The target is Stage II sporulation protein AA (anti-sigma F factor antagonist) from Orenia.

Target sequence: MNIEIEKREDIAIINMHGELDMSTVDDLVAKTKELTTSYSNIIFNFAGIEFVDSTGIGNIIKIFKDNNSDNYLITNLSSDVEEIFYILNLKELLGEKRFTKSLEEALNLLQDKQEDN

Starting minibinder sequence: SEEEERERRRRIRLYEWILQQIPKIIEFLKEMFSEEGDEDDEEDDEILDEIVEQFRKRKEIIRELYEALKN

Modelled complex:
């Protein structure tokens, strides 16, 4: 798995590529731990993720439960991964509002939260 | 059609695989929440219990859907 971090002001974007499983998830966990010390706005971009297993899913749940920020978003689930998330009801578990169809939508949501009403 | 039957067999295998993952997810979460060196964190225990119960309930629903799909 390859992880590339994109930083845009106060937003960190975690671009992931490959499979999310026991052999790969530790890098994601380490990178996320580093980012949470400096960023409250994090986007987990799944555009390059083709597969997840129980270890990948468990670590995602742990990350979001350890860091209960409303500004941690998930975007670009592939159809295969989204089917797994749907069958497991993970969107309800993690929060439907965290999921967007595109990176642009995720960025817009974080910008909207920063604006005055 | 062959496409419909191929898709049905794919979904059967997916449900079987997912049913195998649920106990592994539960076991993983129990280990991770207990190993973070928490001493008397009743809130983490409650969060874990809620998550585990949601997965147990979801597993039963998935099992019913899986059996219906096989018939």
């Amino acid at each position: 798995m390859n992880i590339e971090i994109e930083k845009r002001e106060d937003i960190a974007i975690i671009n992931m590529h490959g499979e999310l499983d026991m052999s790969t998830v530790d890098d994601l966990v380490a990178k996320t731990k580093e980012l949470t010390t400096s960023y409250s706005n994090i986007i987990f971009n799944f555009a390059g993720i083709e597969f997840v297993d129980s270890t990948g899913i468990g670590n995602i749940i742990k990350i979001f439960k350890d860091n209960n920020s409303d500004n941690y978003l998930i975007t670009n689930l592939s159809s295969d991964v989204e089917e797994i998330f749907y069958i497991l009801n993970l969107k309800e578990l993690l929060g439907e509002k965290r999921f967007t169809k595109s990176l642009e939508e995720a960025l817009n949501l974080l910008q909207d939260k920063q604006e005055d009403n | 059609s062959e496409e419909e039957e191929r898709e049905r067999r794919r979904r059967i295998r997916l449900y079987e695989w997912i049913l195998q993952q649920i106990p592994k997810i539960i076991e993983f979460l129990k280990e991770m929440f207990s190993e973070e060196g928490d001493e008397d964190d009743e809130e983490d225990d409650e969060i874990l219990d809620e998550i585990v119960e949601q997965f147990r309930k979801r597993k039963e629903i998935i099992r019913e859907l899986y059996e219906a799909l096989k018939n």

All structures and outcomes here were computed, so each verdict reflects a prediction rather than a measured affinity.

## Mutant 1: F28V

With F28V, in the binder's first helix, predicted binding was stronger. Phenylalanine had lain against the target's G58 and N59. Valine kept G58, while the binder's M32 picked up N59. Glycine leaves a helix backbone exposed, and a compact side chain may settle against it more easily than a ring. This became the working design.

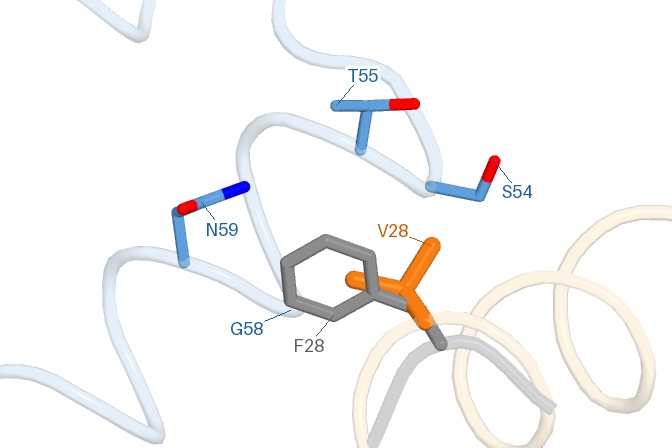
F28V beside target S54, T55, G58 and N59, with the old side chain gray, the new one orange and target residues blue. In every panel, a dashed line is a polar contact in that particular model; a bond that most other predictions lack is treated as absent in the text.

## Mutant 2: I22S

I22S, in the first helix, made a far poorer predicted binder. Isoleucine had rested on the target's L88, whereas serine made no lasting contact. The small polar residue probably left that hydrophobic surface poorly covered.

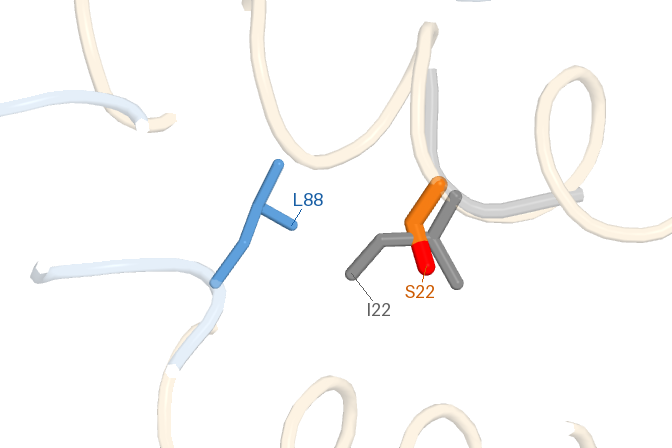
I22S next to target L88.

## Mutant 3: K24H, I25L, F55M

Combining K24H and I25L in the first helix with F55M in the second reduced predicted binding. H24 only grazed the target's S54, while L25 kept isoleucine's partners, S54 and I57. F55 had nestled against the target's I61, L90 and L93, but methionine merely brushed L88 and L93. Losing the ring's packing is a plausible cause, though it was not isolated.

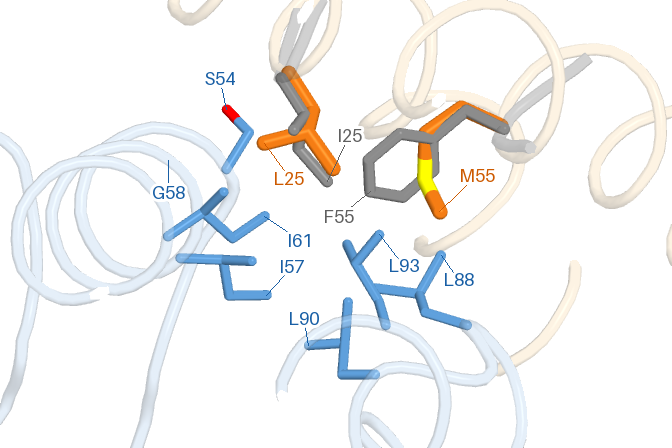
I25L and F55M among target S54, I57, G58, I61, L88, L90 and L93.

## Mutant 4: R10N, W17P, E36Q

The mutant carrying R10N, W17P and E36Q was much less likely to bind, by the model. Binder positions 10 and 36 lost their salt bridges to the target's E83 and K62. Proline gave up tryptophan's packing against target F51, D53 and I84, and the binder's Q21 let go of S54. Proline may also have distorted the first helix, but the substitutions cannot be judged separately.

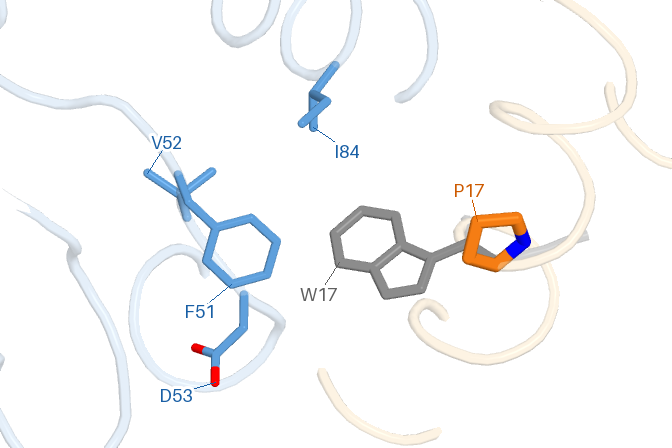
W17P near target F51, V52, D53 and I84.

## Mutant 5: Q21N, K24F, E36D

Predicted binding was weaker with Q21N, K24F and E36D. The binder's Q21 had hydrogen-bonded to both the backbone and side chain of target S54, which the shorter asparagine scarcely reached. F24 also hardly met S54, and D36 lost the salt bridge to target K62. Shortening these polar side chains may have left their partners out of range.

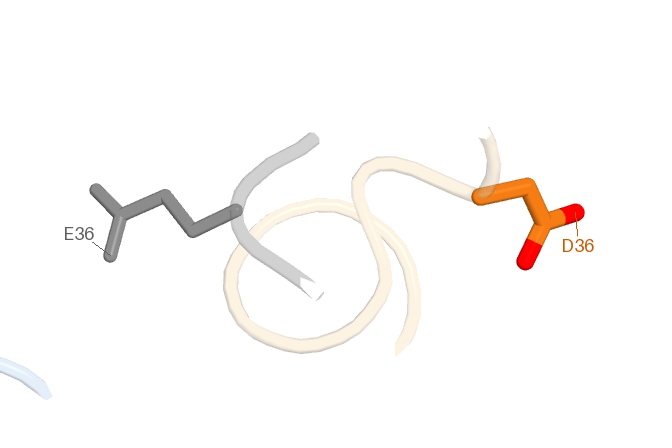
E36D, with the old binder overlaid on the new pose and no target residue near enough to draw.

## Mutant 6: F33V, I51V, R58K

Together, F33V, I51V and R58K were computed to be unfavorable. V33 lost the target's K62, and in the second helix V51 kept target L93 but lost K65. The binder's R58 had hydrogen-bonded to the backbone of target Y86 and I87, while lysine retained only the I87 bond. Several small losses of reach may have added up.

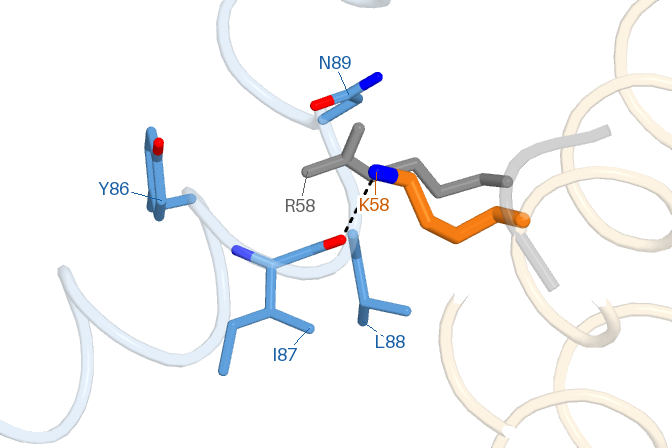
R58K beside target Y86, I87, L88 and N89.

## Mutant 7: L14Y, Q54A, F55A

L14Y, Q54A and F55A sharply reduced predicted binding. L14 had contacted the target's E83 and I87, whereas tyrosine met D80 and E83. A54 touched target L88, but A55 kept almost none of phenylalanine's hydrophobic packing. The binder's R10 salt bridge and Y15 contact with I87 also disappeared, suggesting that the combination shifted the binder's seating.

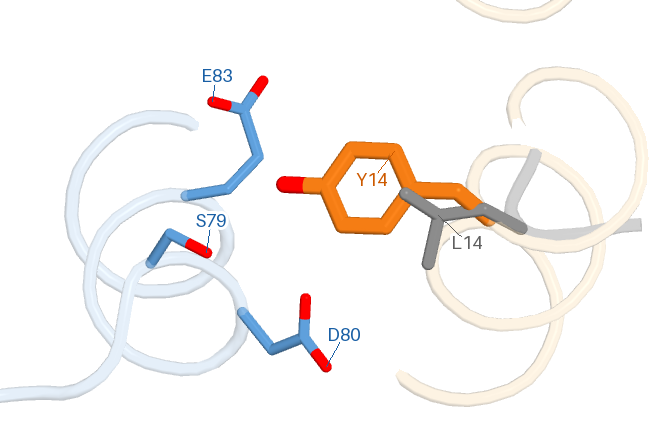
L14Y near target S79, D80 and E83, with the old binder overlaid on the new pose.

## Mutant 8: E36V

E36V left predicted binding essentially unchanged. Valine made no stable contact, so the salt bridge to the target's K62 was dispensable. Glutamate had also sat near the target's negatively charged D66, and that repulsion may have offset the attraction. The working design kept E36.

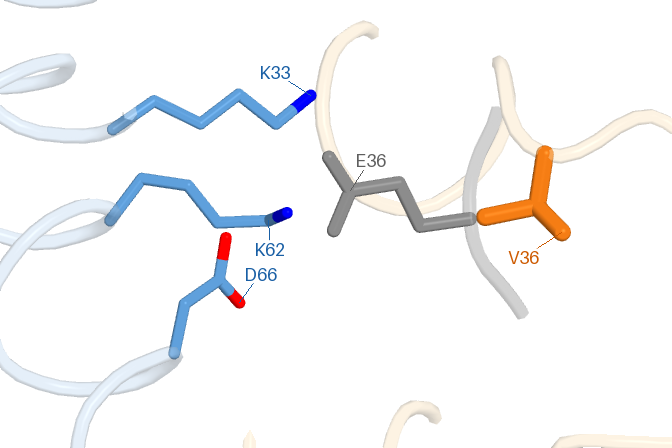
E36V with target K33, K62 and D66.

## Mutant 9: V28I, L29V, F55Y

With V28I, L29V and F55Y, predicted binding was much weaker. I28 spread from the target's G58 onto S54 and T55, while V29 kept I61 but lost G58. Y55 gained a hydrogen bond to the backbone of target L88 but lost L90, and the binder's I51 came off L93. Crowding or a hydroxyl among hydrophobic residues could be responsible, though the contacts do not settle it.

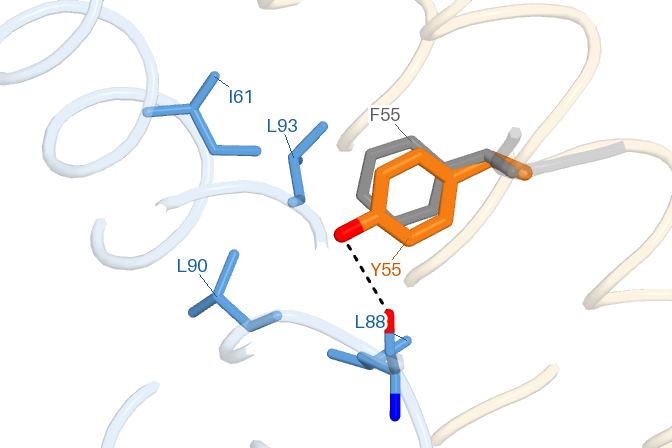
F55Y among target I61, L88, L90 and L93.

## Mutant 10: Y15F

Y15F made no real difference to predicted binding. Both rings lay against the target's I87, suggesting that the hydroxyl contributed little. The substitution was not carried forward.

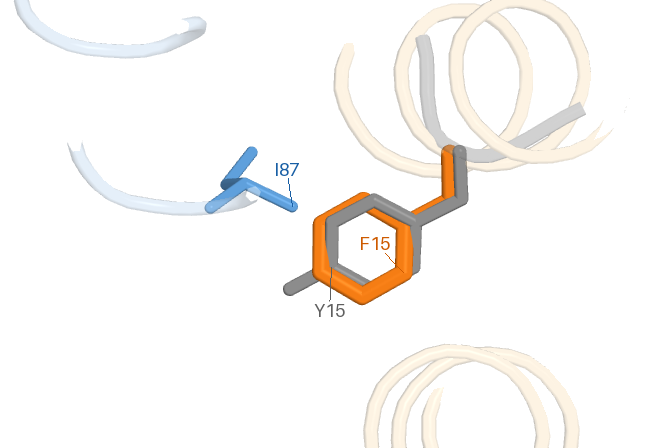
Y15F against target I87.

## Mutant 11: I25V, M32W, E36G

I25V, M32W and E36G gave a poorer predicted binder. V25 still touched the target's S54 and I57, and G36 dropped the salt bridge. Tryptophan kept target K62 but traded N59 for K65 and D66, while the binder's F33 and I47 lost K62 and K65, respectively. The bulky ring may have displaced its neighbors, although it was not tested alone.

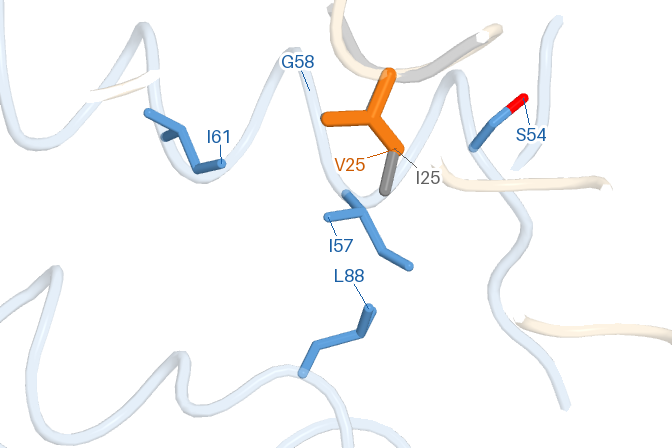
I25V near target S54, I57, G58, I61 and L88.

## Mutant 12: W17R, Q21N, M32S

The model rated the combination of W17R, Q21N and M32S less likely to bind. Arginine replaced none of tryptophan's contacts with target F51, D53 and I84. Asparagine again failed to hydrogen-bond to S54, and serine kept K62 but lost N59. Any of these losses along the first helix could have contributed.

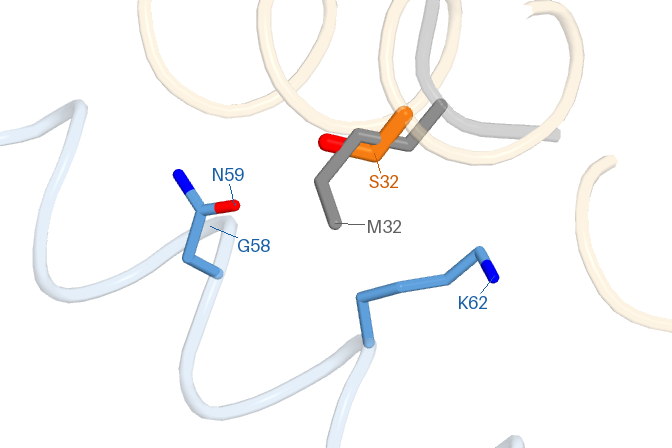
M32S beside target G58, N59 and K62.

## Mutant 13: R11L, M32L, Q54H

Predicted binding improved with R11L, M32L and Q54H. L11 brushed the target's E83, where arginine had made no stable contact, and L32 kept methionine's partners, N59 and K62. Glutamine had only skimmed target L93, but H54 packed against N89 and L93 and hydrogen-bonded to the L88 backbone. Meanwhile, the binder's R58 lost its bond to Y86.

Histidine offers both a flat ring and hydrogen-bonding nitrogens, which may suit this partly polar patch, but no mutant isolated its effect. All three substitutions entered the working design.

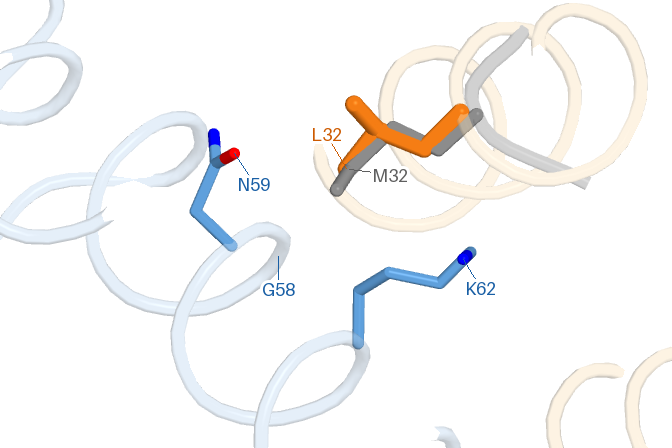
M32L beside target G58, N59 and K62.

## Mutant 14: E36D

On the new working design, E36D left predicted binding about the same. The shorter aspartate lost the salt bridge to target K62, and was not adopted. This suggests that the drop in mutant 5 owed more to Q21N or K24F.

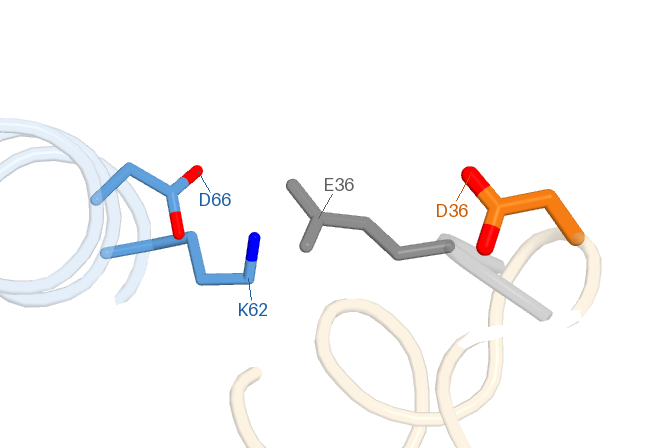
E36D near target K62 and D66.

## Mutant 15: E31Q, I47E, V52I

E31Q, I47E and V52I were computed to be roughly neutral and were not kept. Binder positions 31 and 52 made no lasting target contact before or after. E47 lay against the target's K65 as isoleucine had, without forming a salt bridge despite the opposite charges.

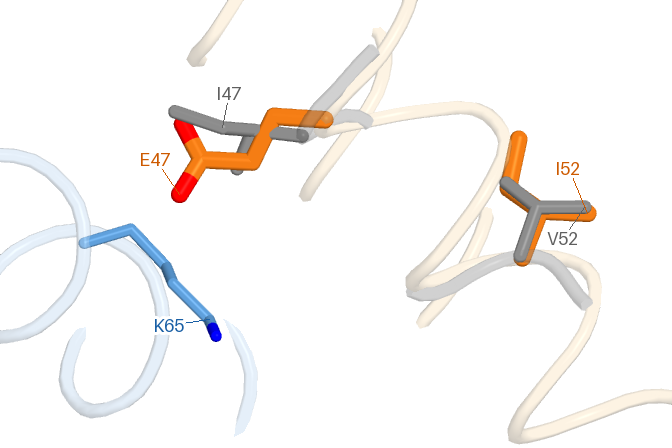
I47E and V52I, with target K65.

## Mutant 16: E36A

Predicted binding was unchanged with E36A, so glutamate stayed. Alanine gave up the salt bridge to target K62 but also removed the like charge near D66, again consistent with the two roughly canceling.

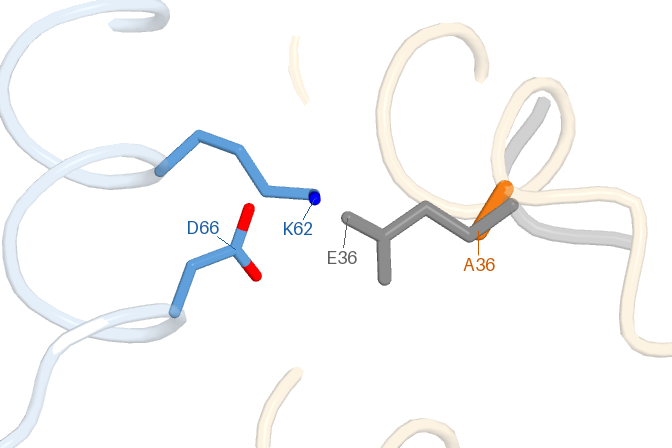
E36A near target K62 and D66.

## Mutant 17: K24G

K24G gave neither a better nor a poorer predicted binder and was set aside. By now lysine only grazed the target's S54, as did glycine. The binder's Q21 lost its hydrogen bond to the S54 side chain but kept the backbone one, suggesting that the side-chain bond was expendable.

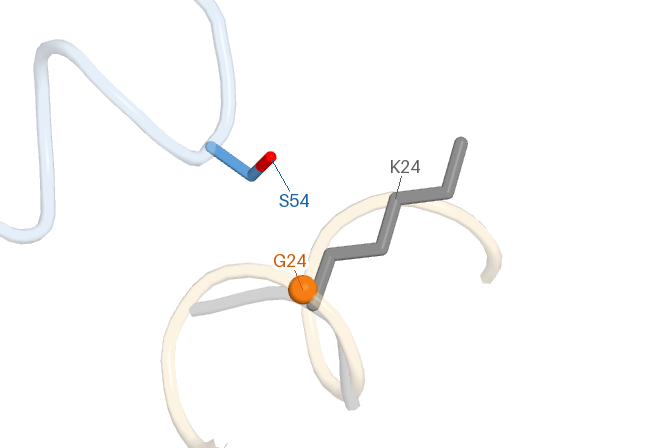
K24G next to target S54.

## Mutant 18: V52I

Alone, V52I had no clear effect on predicted binding and was not retained. Neither side chain at this second-helix position engaged the target, so the extra carbon presumably had little to offer.

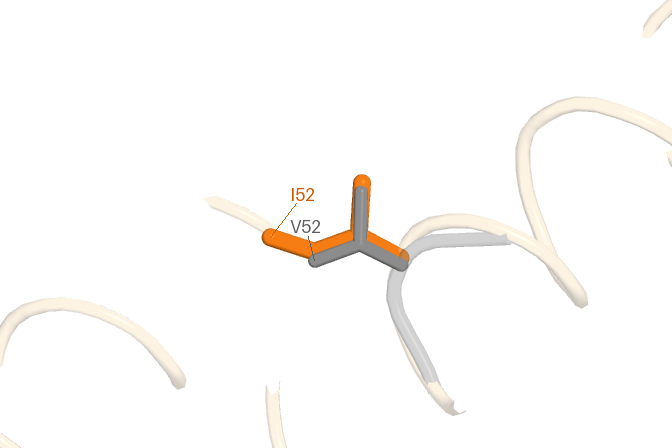
V52I, with no target residue near enough to draw.

## What the predictions favor

The best design was mutant 13, carrying R11L, F28V, M32L and Q54H. It was a better predicted binder than the starting design, and its interface was modeled with confidence.

Final sequence: SEEEERERRRLIRLYEWILQQIPKIIEVLKELFSEEGDEDDEEDDEILDEIVEHFRKRKEIIRELYEALKN

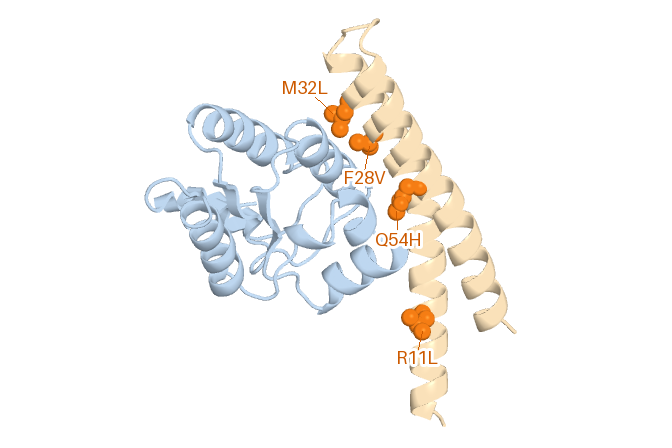
The final complex, with the target pale blue, the binder pale orange and side chains that differ from the start as orange spheres.

The predictions favor hydrophobic cover for the target's I87 and L88, supplied by binder L14, I18, I22 and either tyrosine or phenylalanine at 15. The evidence is clearest for I22. They also favor compact valine over phenylalanine at binder position 28, opposite target G58, with I25 and L29 packing nearby.

Evidence from combined substitutions supports keeping the binder's F55 against target I61, L90 and L93, W17 against F51 and I84, and Q21 within reach of the S54 backbone. Binder H54 and R58 provide backbone hydrogen bonds beside the target's N89 loop, while medium-sized L32 covers N59 and K62.

Binder position 36 tolerated losing its salt bridge, and the substitutions tried at 31, 47 and 52 changed little, as did glycine at 24. The predictions argue against a small polar residue at 22 and, less directly, against replacing W17 or F55, shortening Q21, or putting proline in the first helix.